# Tuning an antibody Fv against Porphyromonas thioredoxin

Target thioredoxin: MAFEFTDANFDEHLKSGKAMVVDLWAQWCGPCRMVSPMIDEFAKQYDAEQVLIGKMDVDANTEIPTRYGVISIPTILFIKDGEVVERKVGAQPKDKLKEAIDALISK

Starting Fv: VH: QVQLQETGGGLVQPGASMKLSCKASGFTSTYSALYWVRQRPGQGLEWVAWISLGSGFTDYNDKVKGRATITRDTSSNTAYLQMSSLTSEDTAVYYCARMANYIDYWGQGTTVTVSS VL: DIVLTQTPLTLPVSPGQRATISCRASQSLGGSDLALLQWYQQKPGQPPKLLVYWASNLYSGVPARFSGSGSGTDFTLTIHPVEPEDFATYFCQQDFSLNVTFGGGTKLEIK

A model of the two together, with the target as the first chain:
Amino acid sequence: MAFEFTDANFDEHLKSGKAMVVDLWAQWCGPCRMVSPMIDEFAKQYDAEQVLIGKMDVDANTEIPTRYGVISIPTILFIKDGEVVERKVGAQPKDKLKEAIDALISK
Amino acid sequence: QVQLQETGGGLVQPGASMKLSCKASGFTSTYSALYWVRQRPGQGLEWVAWISLGSGFTDYNDKVKGRATITRDTSSNTAYLQMSSLTSEDTAVYYCARMANYIDYWGQGTTVTVSS
Amino acid sequence: DIVLTQTPLTLPVSPGQRATISCRASQSLGGSDLALLQWYQQKPGQPPKLLVYWASNLYSGVPARFSGSGSGTDFTLTIHPVEPEDFATYFCQQDFSLNVTFGGGTKLEIK
């Protein structure tokens, strides 16, 4: 089950330096529906101690999307050691998301 | 019942500004976005701008960037489209449409005519 | 922008016949599990009405004579049998991007 990122809990995980995959989405967003099941599947497949894979609802959380200049959804942020190392905008093929996650944790 | 009603159309002079309104009812606005979509006489459909009713995220068609502003008033469940520097190419029926996983409801439209 | 090209532009048919309308996207809109393409009907002086969502799902209240199919870049709306009230213009629309685009339309006309 994908972790639920919020404005309140995001910085705690960011500060830890842990690899993070953050799917920024909204309920009305059609292409987000394409990405969301993939994120849930990856959250089950990867060890949470190795990478925290989750979602953030941009209709309920405004601080973090604003901080990272997110103006379109879906957007997936790939974060390691407190820094965004990659972002993907728009719907993505599953194999491309997997490649990005694998690259994130190998660093 | 989902209902969308556009107002604010009419005859305007080139170079003038307009402000269109879309009053929405019958749904939870936090889980929807509203689109302004226009249709020039005898032609197809073209999105103009959209706004998330929950977050306030917006975007604009390149054809209107710099002269368009979309806003919302959550207390009245109304979205607004303000455009300046109007030309005859802006003459169209302007529809308000709801995005809830896909665009499912449309208002009746409001006609803007920019006199040449 | 994702371009949607509809063919034909005008489709003459008689009531009772099958009408087939094509929409081709400039890039993939998704696979067979989910493709982000909708079909709308529009009559003169009226707003569009949703017929099909996500390529093949019939919207509530739409008659079963309408059906959608396709994935990737190629999509089809089929009307069979065509009824007198079906003479209208039909648009495909994608929301693979939130900057949605529409096809140019196919006018279904009485033959």

The site centred on the target's W28 and the adjoining C29, G30 and P31, with R33 and M34 on one side and V58, D59, P65 and the V70 to I73 loop on the other. In the starting Fv, H:A33, H:W50, H:S52, H:M99 and L:L98 surrounded W28.

H: and L: mark the binder's heavy and light chains, and target residues have no prefix. Numbering is sequential along each chain. All structures and outcomes here came from computational prediction, and none from experiment. Each candidate was built on the best design so far, called the template.

## 1. L:D95Y

Predicted affinity was about the same after L:D95Y, so the template was unchanged. The CDR-L3 aspartate had only grazed G30 and P31, whereas tyrosine lay against C29, G30 and P31 and hydrogen-bonded to the W28 backbone. The extra contact brought no clear benefit.

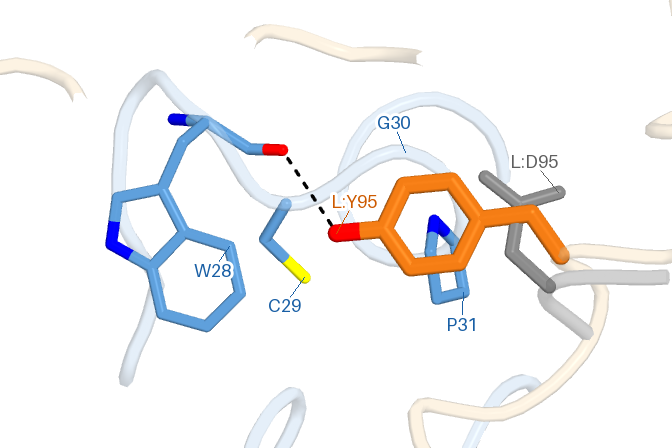
L:D95Y beside W28, C29, G30 and P31, with the old side chain gray, the new one orange and target residues blue. Dashes in these pictures mark polar contacts in a single prediction; the text counts only contacts that most of the models share.

## 2. H:N101L

With H:N101L, predicted affinity rose, and this candidate became the template. The CDR-H3 asparagine had made a backbone hydrogen bond with W28 and also bonded to R33. Leucine bonded only to R33, through its backbone. Elsewhere, H:Y31 gained contact with D59, H:S55 with V58 and H:F57 with I71, while some CDR-H2 hydrogen bonds disappeared. The benefit may have come from this broader resettling.

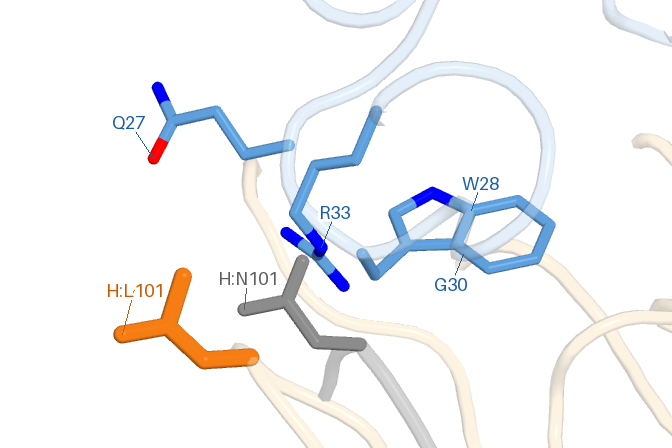
H:N101L with target residues Q27, W28, G30 and R33.

## 3. H:L101R and L:S97G

Together, H:L101R and L:S97G were predicted to be severely damaging and were dropped. Arginine reached Q27 but lost the backbone bond to R33 and placed its positive charge near that target arginine. H:Y31 also lost Q27. Light position 97 just brushed P31 either way, so repulsion is the likelier cause, although glycine could also have loosened CDR-L3.

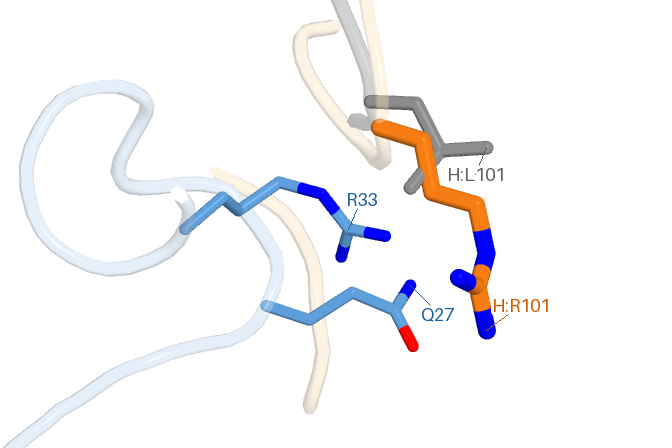
H:L101R with target residues Q27 and R33.

## 4. H:F57L and L:G31N

The pair H:F57L and L:G31N was expected to enhance affinity, and both entered the template. In CDR-H2, phenylalanine had touched V58, V70, I71 and I73, while the smaller leucine rested on I71 alone. In CDR-L1, asparagine made a faint contact with M34 where glycine had no steady partner. Leucine may fit the hydrophobic loop more comfortably, but neither replacement was tested alone.

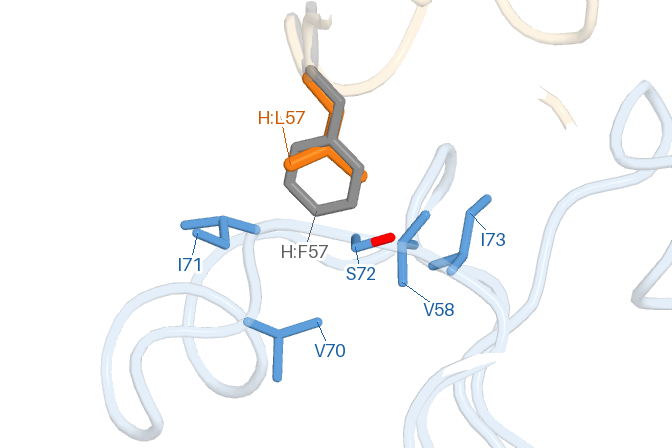
H:F57L beside the target's V58 and V70 to I73.

## 5. H:S55F and L:D95Y

Combining H:S55F with L:D95Y gave higher predicted affinity, and both were carried forward. Serine had touched V58 and bonded to D59 through its backbone. Phenylalanine kept both interactions and extended to T62 and P65. L:Y95 made the same contacts as in candidate 1, H:L57 gained S72, and H:L101 formed a backbone bond with W28, though H:S52 lost its bond to D59.

Since L:D95Y alone had been neutral on the starting design, the likelier source of the gain was the phenyl ring covering nonpolar surface beyond serine's reach.

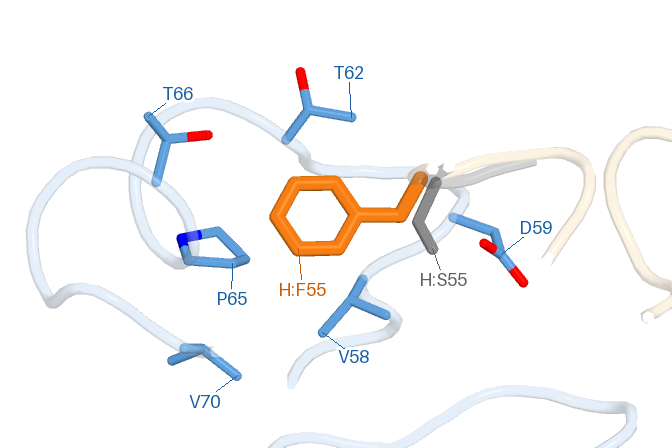
H:S55F among target residues V58, D59, T62 and P65.

## 6. H:S52V and L:L98W

Predicted affinity fell sharply with H:S52V and L:L98W, and the template was retained. H:S52 had sat against W28, and L:L98 against W28, P31 and I73. The candidate could not be placed reliably on the target, so its contacts are unknown. Added bulk around W28 may have caused crowding, but either replacement could be responsible.

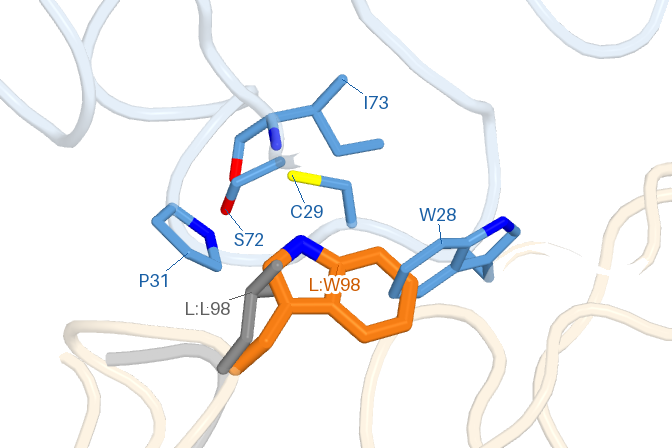
L:L98W laid onto the template's pose, near W28, C29, P31, S72 and I73.

## 7. H:F55S and L:N99R

A candidate carrying H:F55S and L:N99R had lower predicted affinity and was set aside. Serine added a hydrogen bond to D59 but gave up V58, T62 and P65, and H:L57 lost S72 and I73. Light position 99 had no lasting target contact before or after. This suggests that polar bonding to D59 could not make up for the ring's nonpolar coverage.

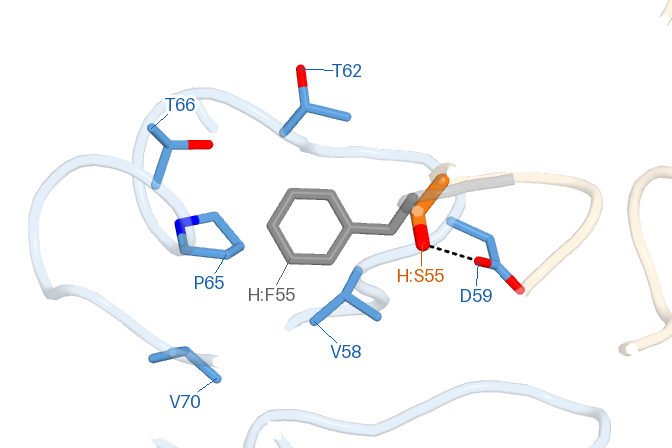
H:F55S with target residues V58, D59, T62 and P65.

## 8. H:F55L

On its own, H:F55L was expected to reduce affinity, so phenylalanine stayed. Leucine still met V58 and T62 but lost both P65 and the backbone bond to D59. Hydrophobicity alone was apparently not enough here, and the reach or flat shape of the ring probably mattered too.

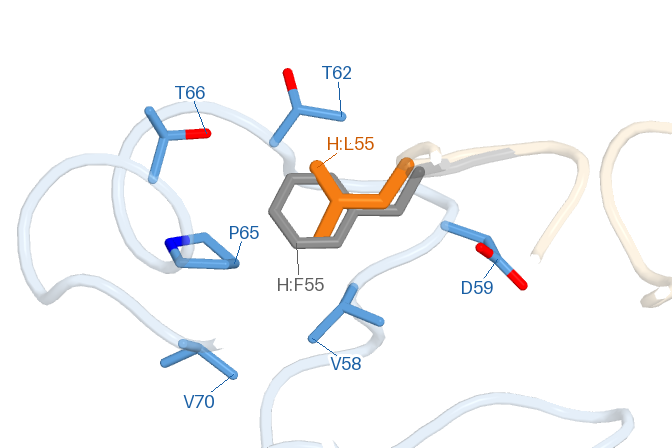
H:F55L facing the target's V58, D59, T62 and P65.

## 9. L:F96L

The replacement L:F96L was predicted to be tolerated, with no gain to carry forward. This CDR-L3 position traded contact with A91 for contact with M34, while L:N31 lost M34. One nonpolar contact seems to have stood in for another.

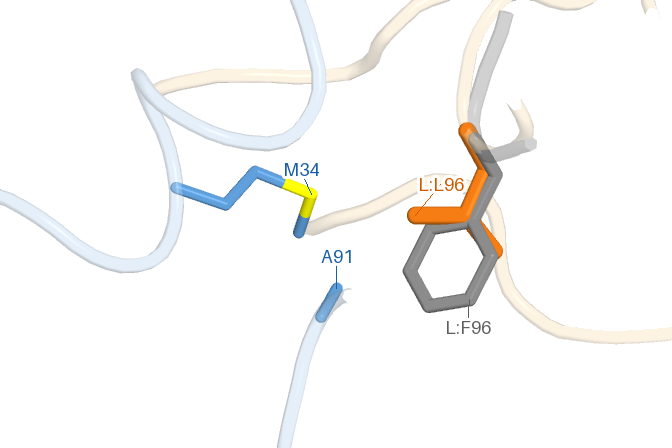
L:F96L with target residues M34 and A91.

## 10. L:W54Y and L:Y95E

Introducing L:W54Y and L:Y95E left predicted affinity about level, and neither was kept. Glutamate lost tyrosine's bond to the W28 backbone and only skimmed G30 and P31, while H:M99 regained W28. Position 54 in CDR-L2 stayed at the fringe, near R33. As in candidate 1, the contacts of L:Y95 appeared to add little overall.

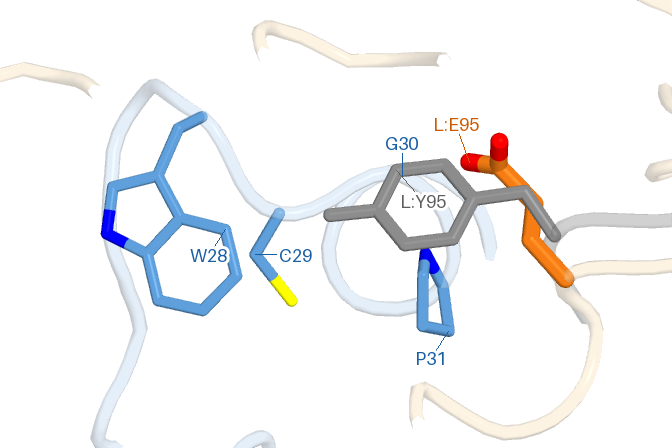
L:Y95E beside target residues W28 to P31.

## 11. H:A100S and L:Y95D

Predicted affinity hardly moved with H:A100S and L:Y95D, leaving the template as it was. Aspartate gave up tyrosine's close contacts, and heavy position 100 made only glancing ones as either residue. H:T30 picked up D59, H:M99 picked up W28, and the backbone bond of H:L101 switched from W28 to R33. These adjustments may have offset the missing ring.

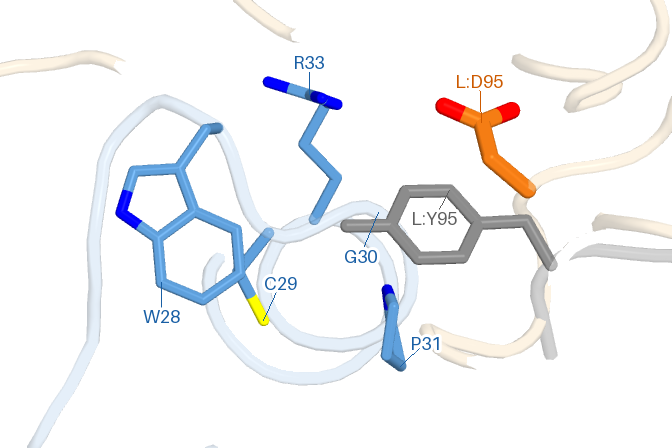
L:Y95D with target residues W28 to P31 and R33.

## 12. H:G54F

H:G54F was predicted to be damaging and was not adopted. Glycine had scarcely reached D59. Phenylalanine leaned against it, but the neighbouring H:F55 lost its backbone bond to that residue. Glycine probably permits the loop shape or close approach that this bond needs, and a phenyl ring is a poor partner for a carboxylate.

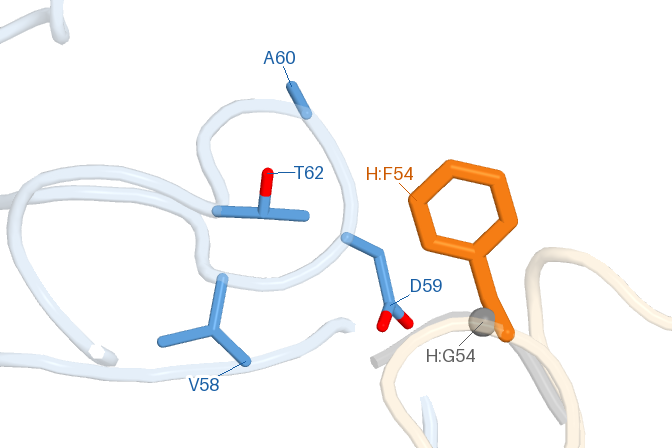
H:G54F near the target's V58, D59, A60 and T62.

## 13. L:L36T

Predicted affinity was lower with L:L36T, so the template kept leucine. This CDR-L1 side chain had spanned G30 and M34, while threonine reached only M34. L:N31 also lost M34, although L:W54 gained R33. The shorter, more polar side chain presumably covered the start of the target helix less well.

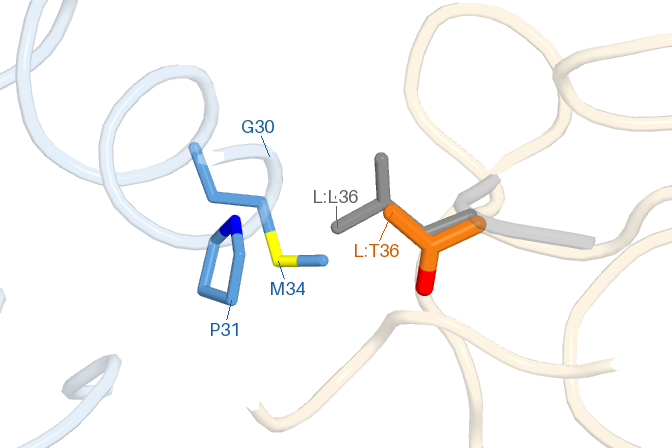
L:L36T with target residues G30, P31 and M34.

## 14. H:F55S and H:L101N

The double reversion H:F55S and H:L101N was expected to reduce affinity and was discarded. Serine again exchanged V58, T62 and P65 for more contact with D59, and H:L57 again lost S72 and I73. Asparagine kept the W28 backbone bond and R33 contact and added a bond to the Q27 backbone, while H:S52 bonded to W28 and D59. The resemblance to candidate 7 points to the lost ring, though position 101 may have contributed.

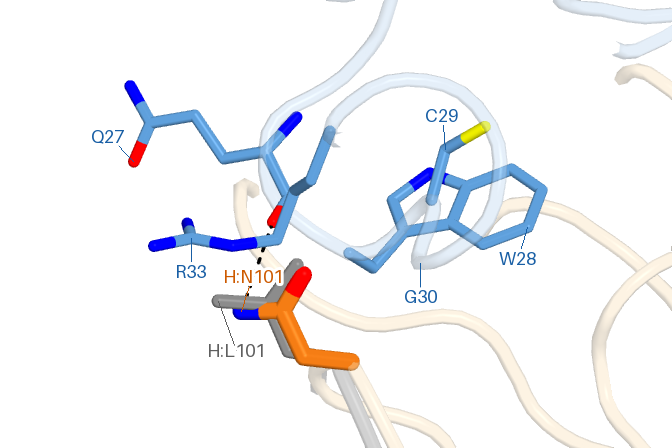
H:L101N beside target residues Q27 to G30 and R33.

## 15. H:G54H and H:F55K

With H:G54H and H:F55K, predicted affinity was far lower, and neither was retained. Histidine bonded to the D59 backbone, which glycine had not. Lysine bonded to T62 and the backbones of V58, D59 and N61, but the ring's nonpolar contacts vanished, as did those of H:L57 with S72 and I73. Polar groups must shed water to form such bonds, which may explain why they did not compensate.

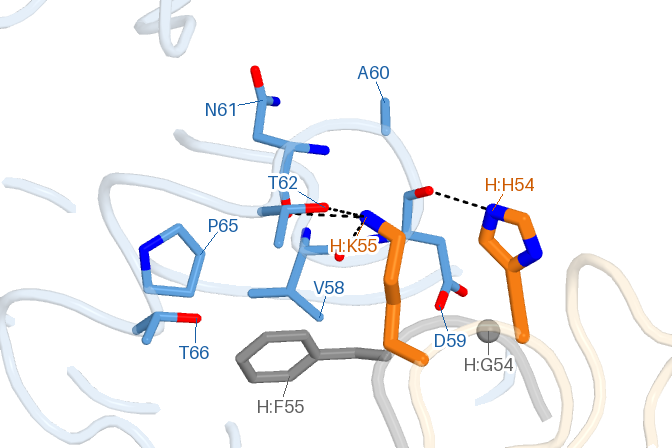
H:F55K and H:G54H with target residues V58 to T62, P65 and T66.

## 16. H:Y31K and L:L34Y

Predicted affinity fell when H:Y31K was paired with L:L34Y, so the template stood. In CDR-H1, lysine kept tyrosine's contact with Q27 but lost D59, despite the complementary charge. In CDR-L1, tyrosine kept leucine's contact with R33 but lost M34. Either loss could account for the result.

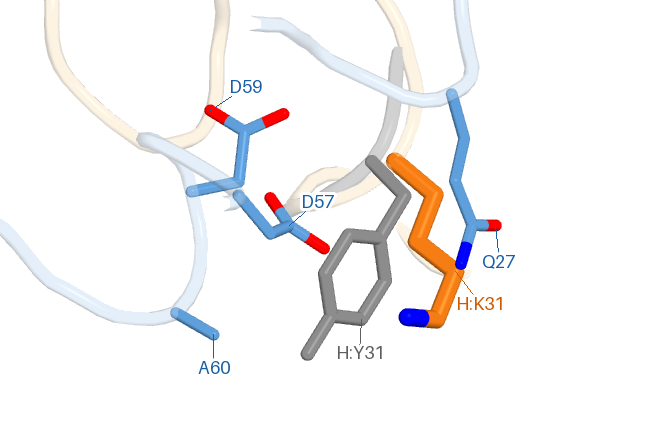
H:Y31K near the target's Q27, D57, D59 and A60.

## 17. H:L57Y and L:L36N

H:L57Y with L:L36N was expected to reduce affinity greatly, and the pair was rejected. H:L57 had rested along I71, S72 and I73, and L:L36 against G30 and M34. No dependable binding arrangement emerged, so new contacts cannot explain the result. Candidate 13 makes a polar residue at light position 36 suspect, and tyrosine may also have been too large for heavy position 57.

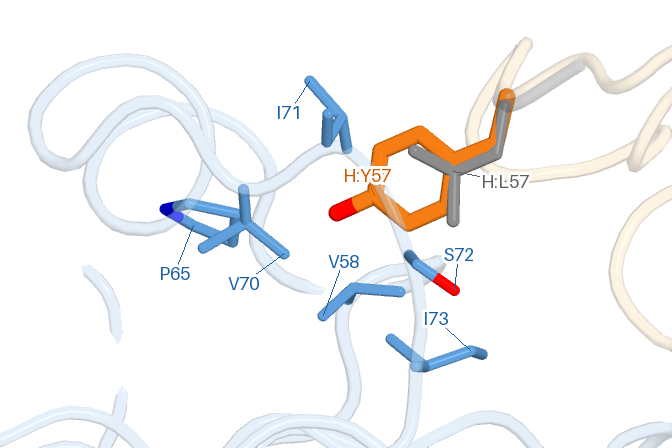
H:L57Y laid onto the template's pose, near V58, P65 and V70 to I73.

## The final design and what the target favors

The best design was candidate 5, carrying H:S55F, H:F57L, H:N101L, L:G31N and L:D95Y. Its predicted affinity was far higher than that of the starting Fv, and its interface was modelled with confidence.

Final Fv: VH: QVQLQETGGGLVQPGASMKLSCKASGFTSTYSALYWVRQRPGQGLEWVAWISLGFGLTDYNDKVKGRATITRDTSSNTAYLQMSSLTSEDTAVYYCARMALYIDYWGQGTTVTVSS VL: DIVLTQTPLTLPVSPGQRATISCRASQSLGNSDLALLQWYQQKPGQPPKLLVYWASNLYSGVPARFSGSGSGTDFTLTIHPVEPEDFATYFCQQYFSLNVTFGGGTKLEIK

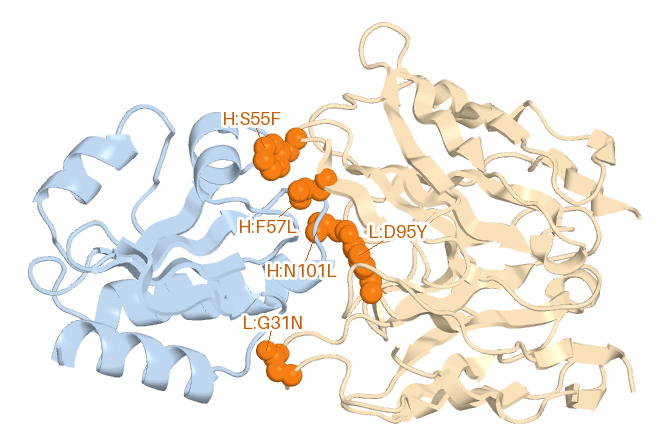
The final complex, with the target pale blue, the binder pale orange and side chains that differ from the start as orange spheres.

The predictions favor a close fit around W28 with nonpolar coverage on both sides. In the final model, H:A33, H:W50, H:S52, H:L101 and L:L98 enclosed that tryptophan, and leucine was preferred to asparagine at heavy position 101. On one side, the favored arrangement was an aromatic H:F55 across V58, T62 and P65, with a small H:G54 beside it. On the other, it was an aliphatic L:L36 over G30 and M34.

H:L57 on the I71 to I73 loop, H:Y31 by Q27 and D59, and L:N31 and L:L34 by M34 also belong to the favored design, though they were only varied in pairs. Light positions 95 and 96 were more forgiving.

The predictions argue against bulk at heavy position 54 and against trading nonpolar coverage for hydrogen bonds. Paired replacements also caution against positive charge beside R33 and larger side chains at H:S52 and L:L98, next to W28.